Student: The target is a SnoaL-like domain-containing protein.

Its sequence: MSHPNTELIQRFYTAFQQRDAESMVACYADDVVFSDPAFGELHGDEARDMWRMLVARAQNFSLTFEGVEADDRSGRARWIASYLFGQTGRAVVNRIDARFVFRDGRIVEHRDSFDLWSWTRQALGLKGTLLGWSPLVQRAIRAQARKGLDVYRRRQPRA

The starting minibinder: DELEELWETFEIIKELFKELEENPSGKNSEEYKEELNDLKKIFEKFEEALDKFEVKVEDSEEYEEVQELKEKFKDMEKEFNKYQ

All structures and outcomes here come from prediction, not measurement.

Does the binder variant with p.Glu5Arg, p.Lys41Arg and p.Lys45Asn lose affinity?

Tutor: Yes, much predicted affinity is lost. In the starting binder, Glu5 hydrogen-bonds to the backbone of target Leu126, while Lys41 and Lys45 lie against target Trp133. The variant has no reliable pose to show which change matters.

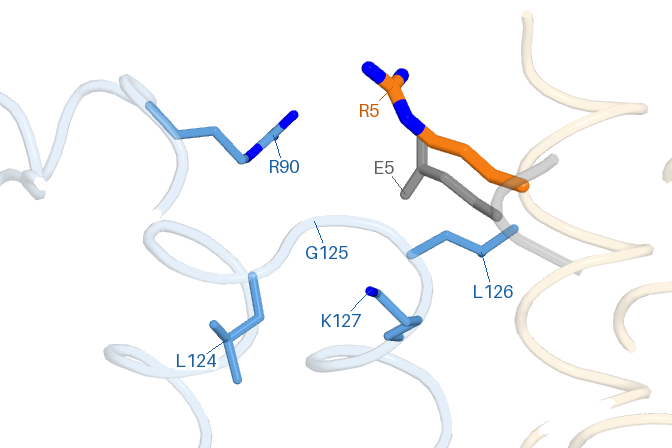
p.Glu5Arg near target Leu126 and Lys127, with the old side chain gray, the new one orange and target residues blue. These views use one predicted model apiece and draw its polar contacts as dashes; the description keeps to bonds found in a majority of the models.

Student: Do p.Leu6Ala, p.Glu35Tyr and p.Asp38Phe tend to improve or spoil binding?

Tutor: They spoil predicted binding badly, leaving the pose uncertain. Plausibly, alanine covers less of target Leu126, tyrosine cannot keep the salt bridge to target Arg139, and phenylalanine crowds the loop at target Trp133 and Ser134.

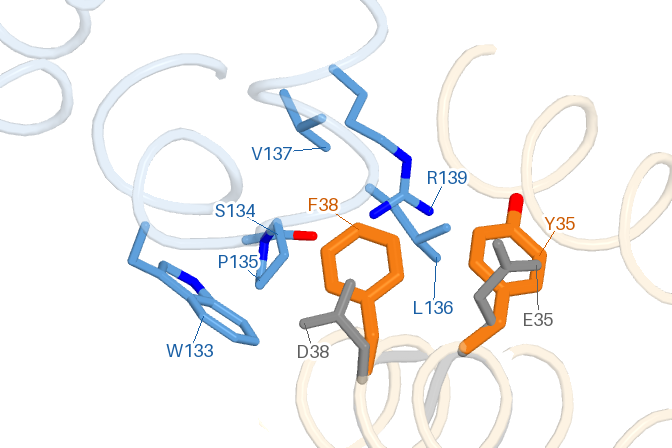
p.Asp38Phe and p.Glu35Tyr, overlaid on the earlier pose, near target Ser134, Leu136 and Arg139.

Student: Do p.Glu8Ser and p.Thr9Tyr leave affinity intact?

Tutor: No, predicted affinity drops sharply. Binder Glu8 pairs with target Lys127, and binder Thr9 rests on target Leu131. Serine lacks the charge and tyrosine may be too bulky, though no dependable structure confirms either explanation.

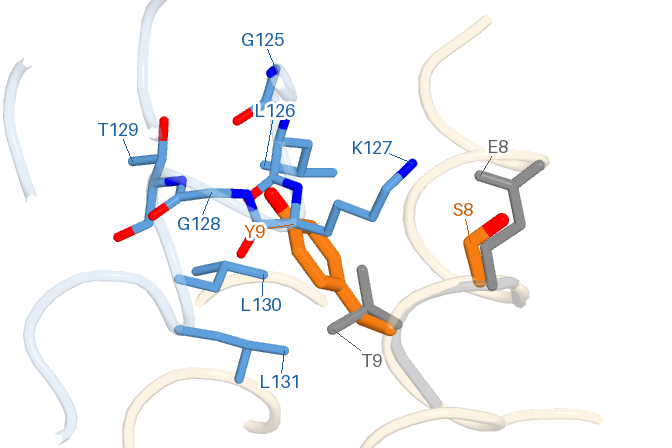
p.Thr9Tyr and p.Glu8Ser, overlaid on the earlier pose, near target Lys127 and Leu131.

Student: Do p.Glu2Ile, p.Asp38Phe and p.Lys45Met do anything to binding at all?

Tutor: Yes, they greatly weaken modelled binding. Binder Glu2 only grazes target Leu126, whereas binder Asp38 and Lys45 both meet target Trp133. Disturbing that loop contact is a possible cause, but the variant cannot be placed confidently.

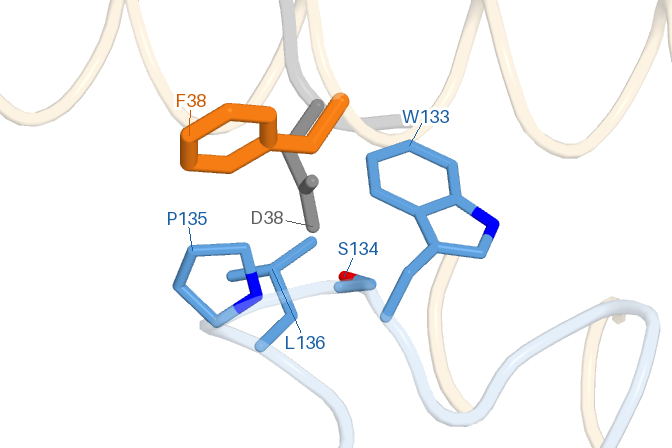
p.Asp38Phe near target Trp133, Ser134 and Pro135.

Student: Would a design with p.Glu8Trp, p.Ile13Leu and p.Lys45Arg bind better or worse than the best design so far?

Tutor: Far worse, by prediction. Tryptophan cannot form the salt bridge to target Lys127, and the milder swaps reshape side chains touching target Leu131 and Trp133. The new contacts are unresolved.

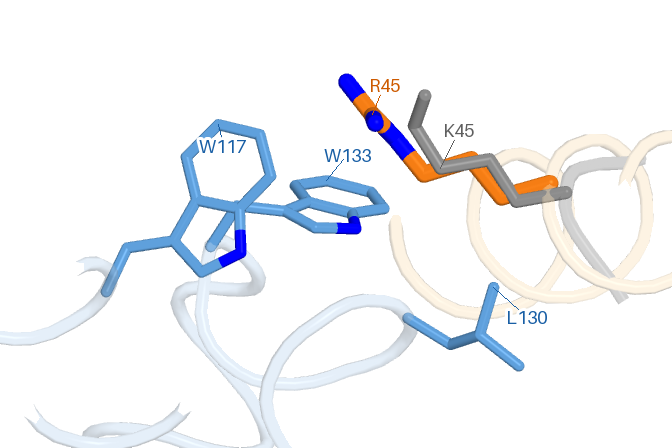
p.Lys45Arg near target Leu130 and Trp133.

Student: Does the variant with p.Leu6Tyr, p.Thr9Glu and p.Asp38Val lose affinity?

Tutor: Yes, the computed loss is large, with no trustworthy pose. The original residues touch target Leu126, Leu131 and the Trp133 loop, respectively. Placing a charge against target Leu131 could be costly, but that mutation is not isolated.

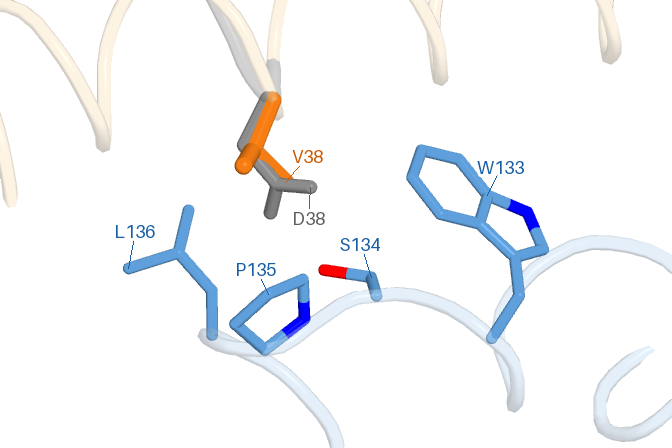
p.Asp38Val, overlaid on the earlier pose, near target Trp133 and Ser134.

Student: Do p.Ile42Lys and p.Ala49Phe improve or spoil binding?

Tutor: They are predicted to spoil it severely, and no clear pose emerges. Binder Ile42 nestles among target Leu131, Trp133 and Ser134, a mostly nonpolar spot that probably disfavors lysine. Phenylalanine also adds bulk where alanine meets target Leu130.

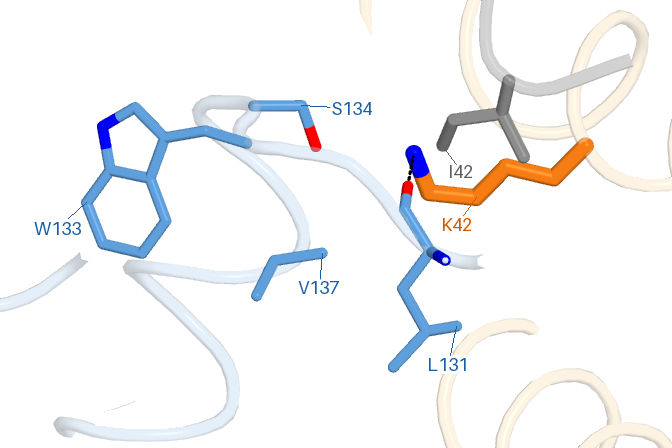
p.Ile42Lys near target Leu131, Trp133 and Ser134.

Student: Do p.Glu2Asp and p.Ala49Leu leave affinity intact?

Tutor: No, expected affinity falls steeply. Binder Asp2 makes no lasting contact, and binder Leu49 meets target Leu126 instead of Leu130. Binder Thr9 and Ile13 both lose target Leu131, suggesting that the larger side chain shifts how the helices sit.

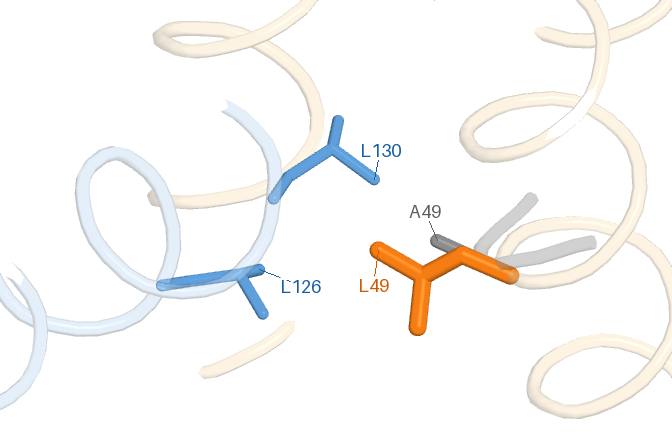
p.Ala49Leu near target Leu126 and Leu130.

Student: Do p.Glu5Tyr and p.Glu35Asn do anything to binding?

Tutor: Yes, predicted binding is much weaker. The binder's Glu5 hydrogen-bonds to target Leu126, and its Glu35 touches target Leu136 and pairs with target Arg139. Removing both carboxylates may cost these polar anchors, although the new arrangement is uncertain.

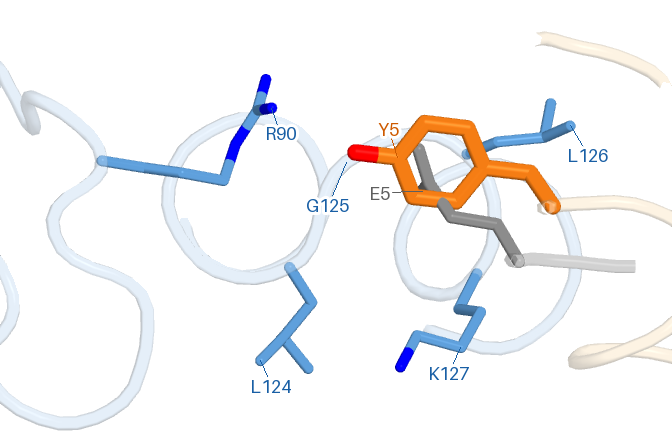
p.Glu5Tyr near target Leu126 and Lys127.

Student: Would a design with p.Ile12Val and p.Asp38Ala bind better or worse?

Tutor: Neither; it is predicted to bind about the same, so the starting design stays. Binder Val12 keeps target Leu131 but loses target Lys127. Binder Ala38 gives up hydrogen bonds to target Ser134 and Leu136, so these seem dispensable. New contacts may compensate: binder Thr9, Leu39 and Lys45 reach target Lys127, Leu136 and Leu130, respectively.

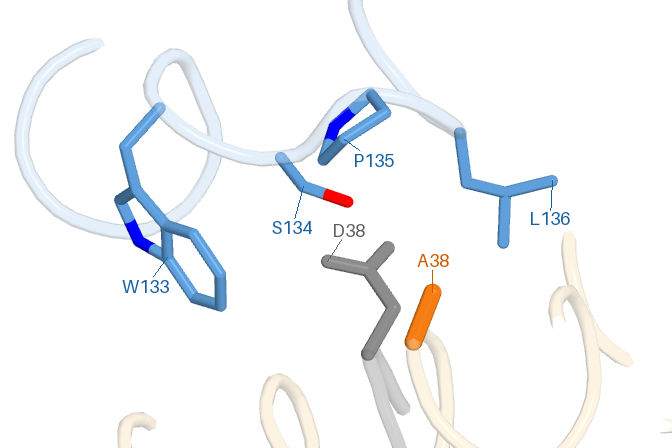
p.Asp38Ala near target Ser134 and Leu136.

Student: Does the variant with p.Glu8Leu and p.Ile42Val lose affinity?

Tutor: Yes, heavily, according to the prediction. Leucine cannot pair with the charge of target Lys127, and valine offers less surface to target Leu131 and Trp133. Without a credible pose, either could be responsible.

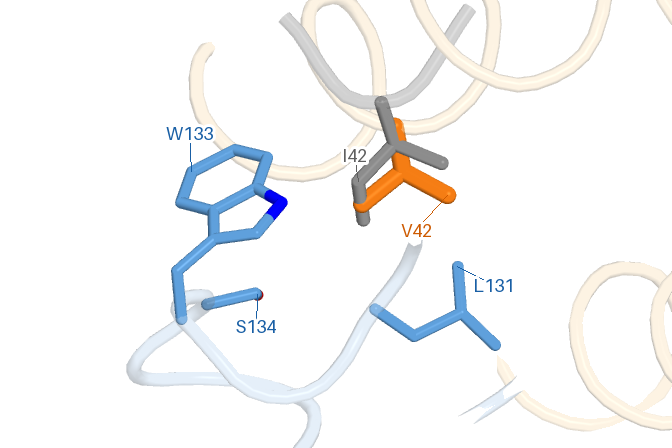
p.Ile42Val near target Leu131, Trp133 and Ser134.

Student: Do p.Leu16Asp and p.Lys41Glu tend to improve or spoil binding?

Tutor: They spoil modelled binding badly, and placement becomes unreliable. Binder Leu16 brushes target Val137, and binder Lys41 lies along target Trp133. Both surfaces are probably poor partners for a carboxylate.

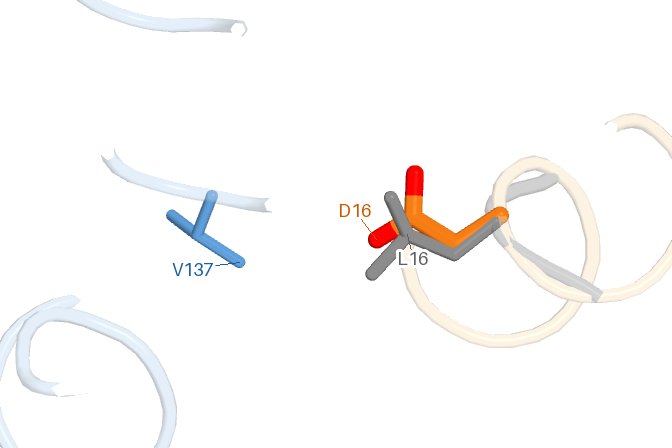
p.Leu16Asp, overlaid on the earlier pose, near target Val137.

Student: Do p.Ile13Phe, p.Asp38His and p.Ile42Arg leave affinity intact?

Tutor: No, computed affinity plunges. Both binder isoleucines touch target Leu131, and binder Asp38 sits against target Trp133 and Ser134. Three larger side chains, including charged arginine, may overfill this region, but there is no firm pose to check.

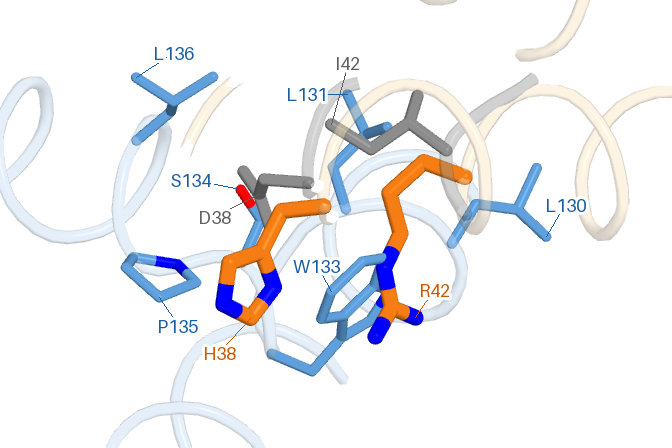
p.Ile42Arg and p.Asp38His, overlaid on the earlier pose, near target Leu131, Trp133 and Ser134.

Student: Do p.Leu6Phe, p.Glu15Gly and p.Leu16Phe do anything to binding?

Tutor: Yes, they strengthen predicted binding, and all three carry forward in the best design so far. Where leucine only skimmed target Val137, binder Phe16 presses against target Leu136, Val137 and Ala140. Binder Phe6 keeps target Leu126, binder Thr9 gains target Lys127, and position 15 has no stable contact before or after. An aromatic ring covering a nonpolar patch is a plausible explanation, though the mutations are not separated.

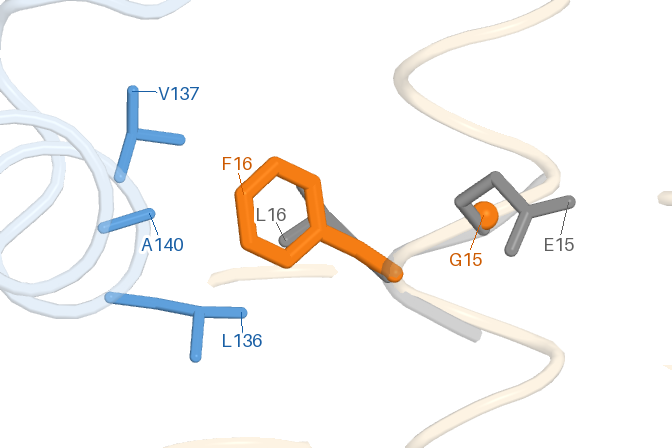
p.Leu16Phe and p.Glu15Gly, with target Leu136, Val137 and Ala140.

Student: Would adding p.Leu39Ile and p.Glu64Pro make that design bind better or worse?

Tutor: Neither; the prediction is about the same, and they are not kept. Binder Ile39 gains contact with target Leu136 to no evident benefit. Position 64, in the binder's third helix, stays off the interface.

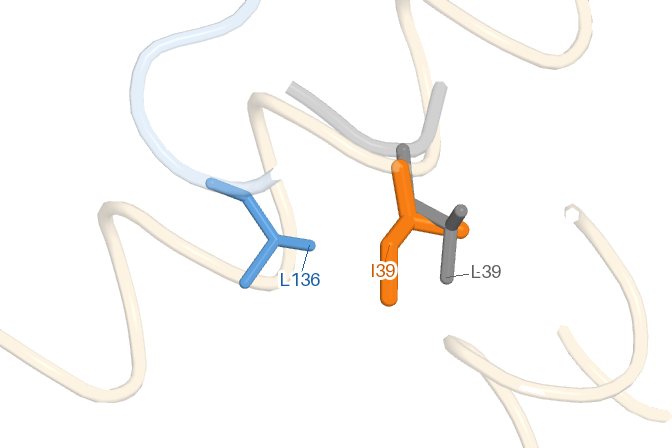
p.Leu39Ile near target Leu136.

Student: Does the variant with p.Phe16Ile and p.Lys45Ile lose affinity?

Tutor: Yes, predicted affinity is lost. Binder Ile16 only grazes target Leu136 and Val137 and misses Ala140. Binder Ile45 keeps target Trp133 and adds Leu130, which apparently does not make up for the missing ring.

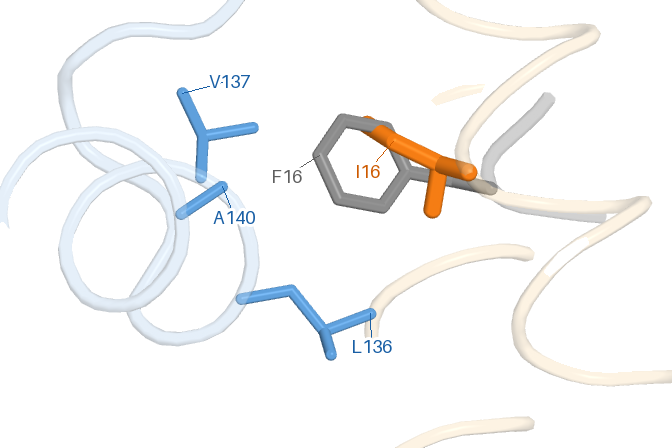
p.Phe16Ile near target Leu136, Val137 and Ala140.

Student: Do p.Ile13Val, p.Phe16Tyr and p.Phe46Asp improve or spoil binding?

Tutor: They are expected to spoil it severely, with no convincing pose. Valine shortens a side chain touching target Leu131, and tyrosine brings a hydroxyl to the nonpolar patch. Binder Phe46 scarcely reaches target Leu130, so aspartate there might instead disturb the binder's own packing.

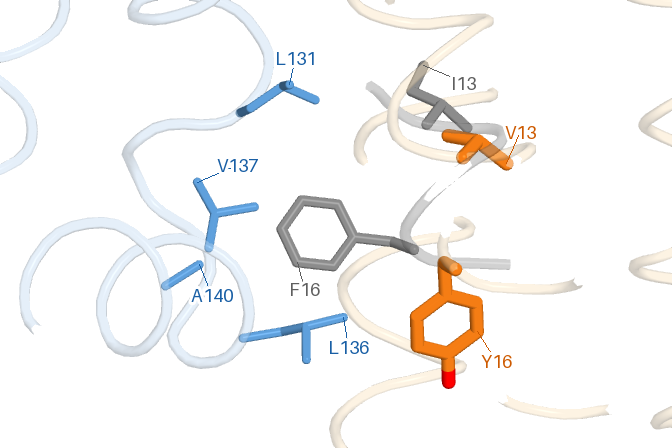
p.Phe16Tyr and p.Ile13Val, overlaid on the earlier pose, near target Leu131, Leu136 and Val137.

Student: Do p.Lys45Val and p.Val66Tyr leave affinity intact?

Tutor: No, predicted affinity actually increases, and both are kept. Binder Val45 retains target Trp133 and adds Leu130, plausibly suiting that greasy surface, although binder Asp38 loses its hydrogen bonds to the target. Binder position 66 makes no steady target contact either way, but an indirect contribution remains possible.

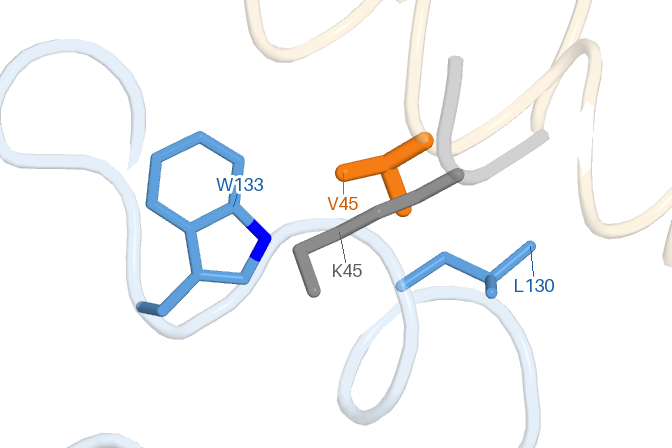
p.Lys45Val near target Leu130 and Trp133.

Student: Which design is best overall?

Tutor: The one carrying p.Leu6Phe, p.Glu15Gly, p.Leu16Phe, p.Lys45Val and p.Val66Tyr. It is predicted to bind far better than the start, with a confidently modelled interface.

Its sequence: DELEEFWETFEIIKGFFKELEENPSGKNSEEYKEELNDLKKIFEVFEEALDKFEVKVEDSEEYEEYQELKEKFKDMEKEFNKYQ

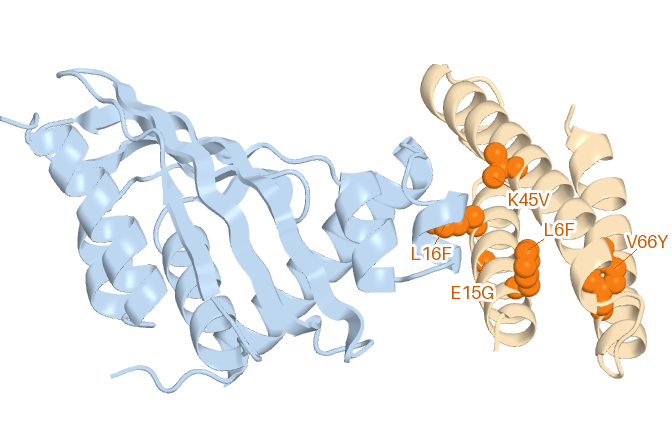
The final complex, with the target pale blue, the binder pale orange and side chains that differ from the start as orange spheres.

Student: What does this target want from a binder?

Tutor: The predictions favor two helices presenting a largely nonpolar face. On the first, binder Phe6 covers target Leu126, binder Thr9, Ile12 and Ile13 surround target Leu131, and binder Phe16 spans target Leu136, Val137 and Ala140. On the second, binder Lys41, Ile42 and Val45 meet target Trp133, while binder Val45 and the small Ala49 meet target Leu130.

They also favor keeping the binder's glutamates at 5, 8 and 35, facing the target's Leu126 backbone, Lys127 and Arg139. The hydrogen bonds of binder Asp38 appear optional.

They disfavor designs with charge at binder positions 16 or 42, or extra bulk at 9, 38 or 49. Because every design changes several residues together, these single-position preferences remain inferences.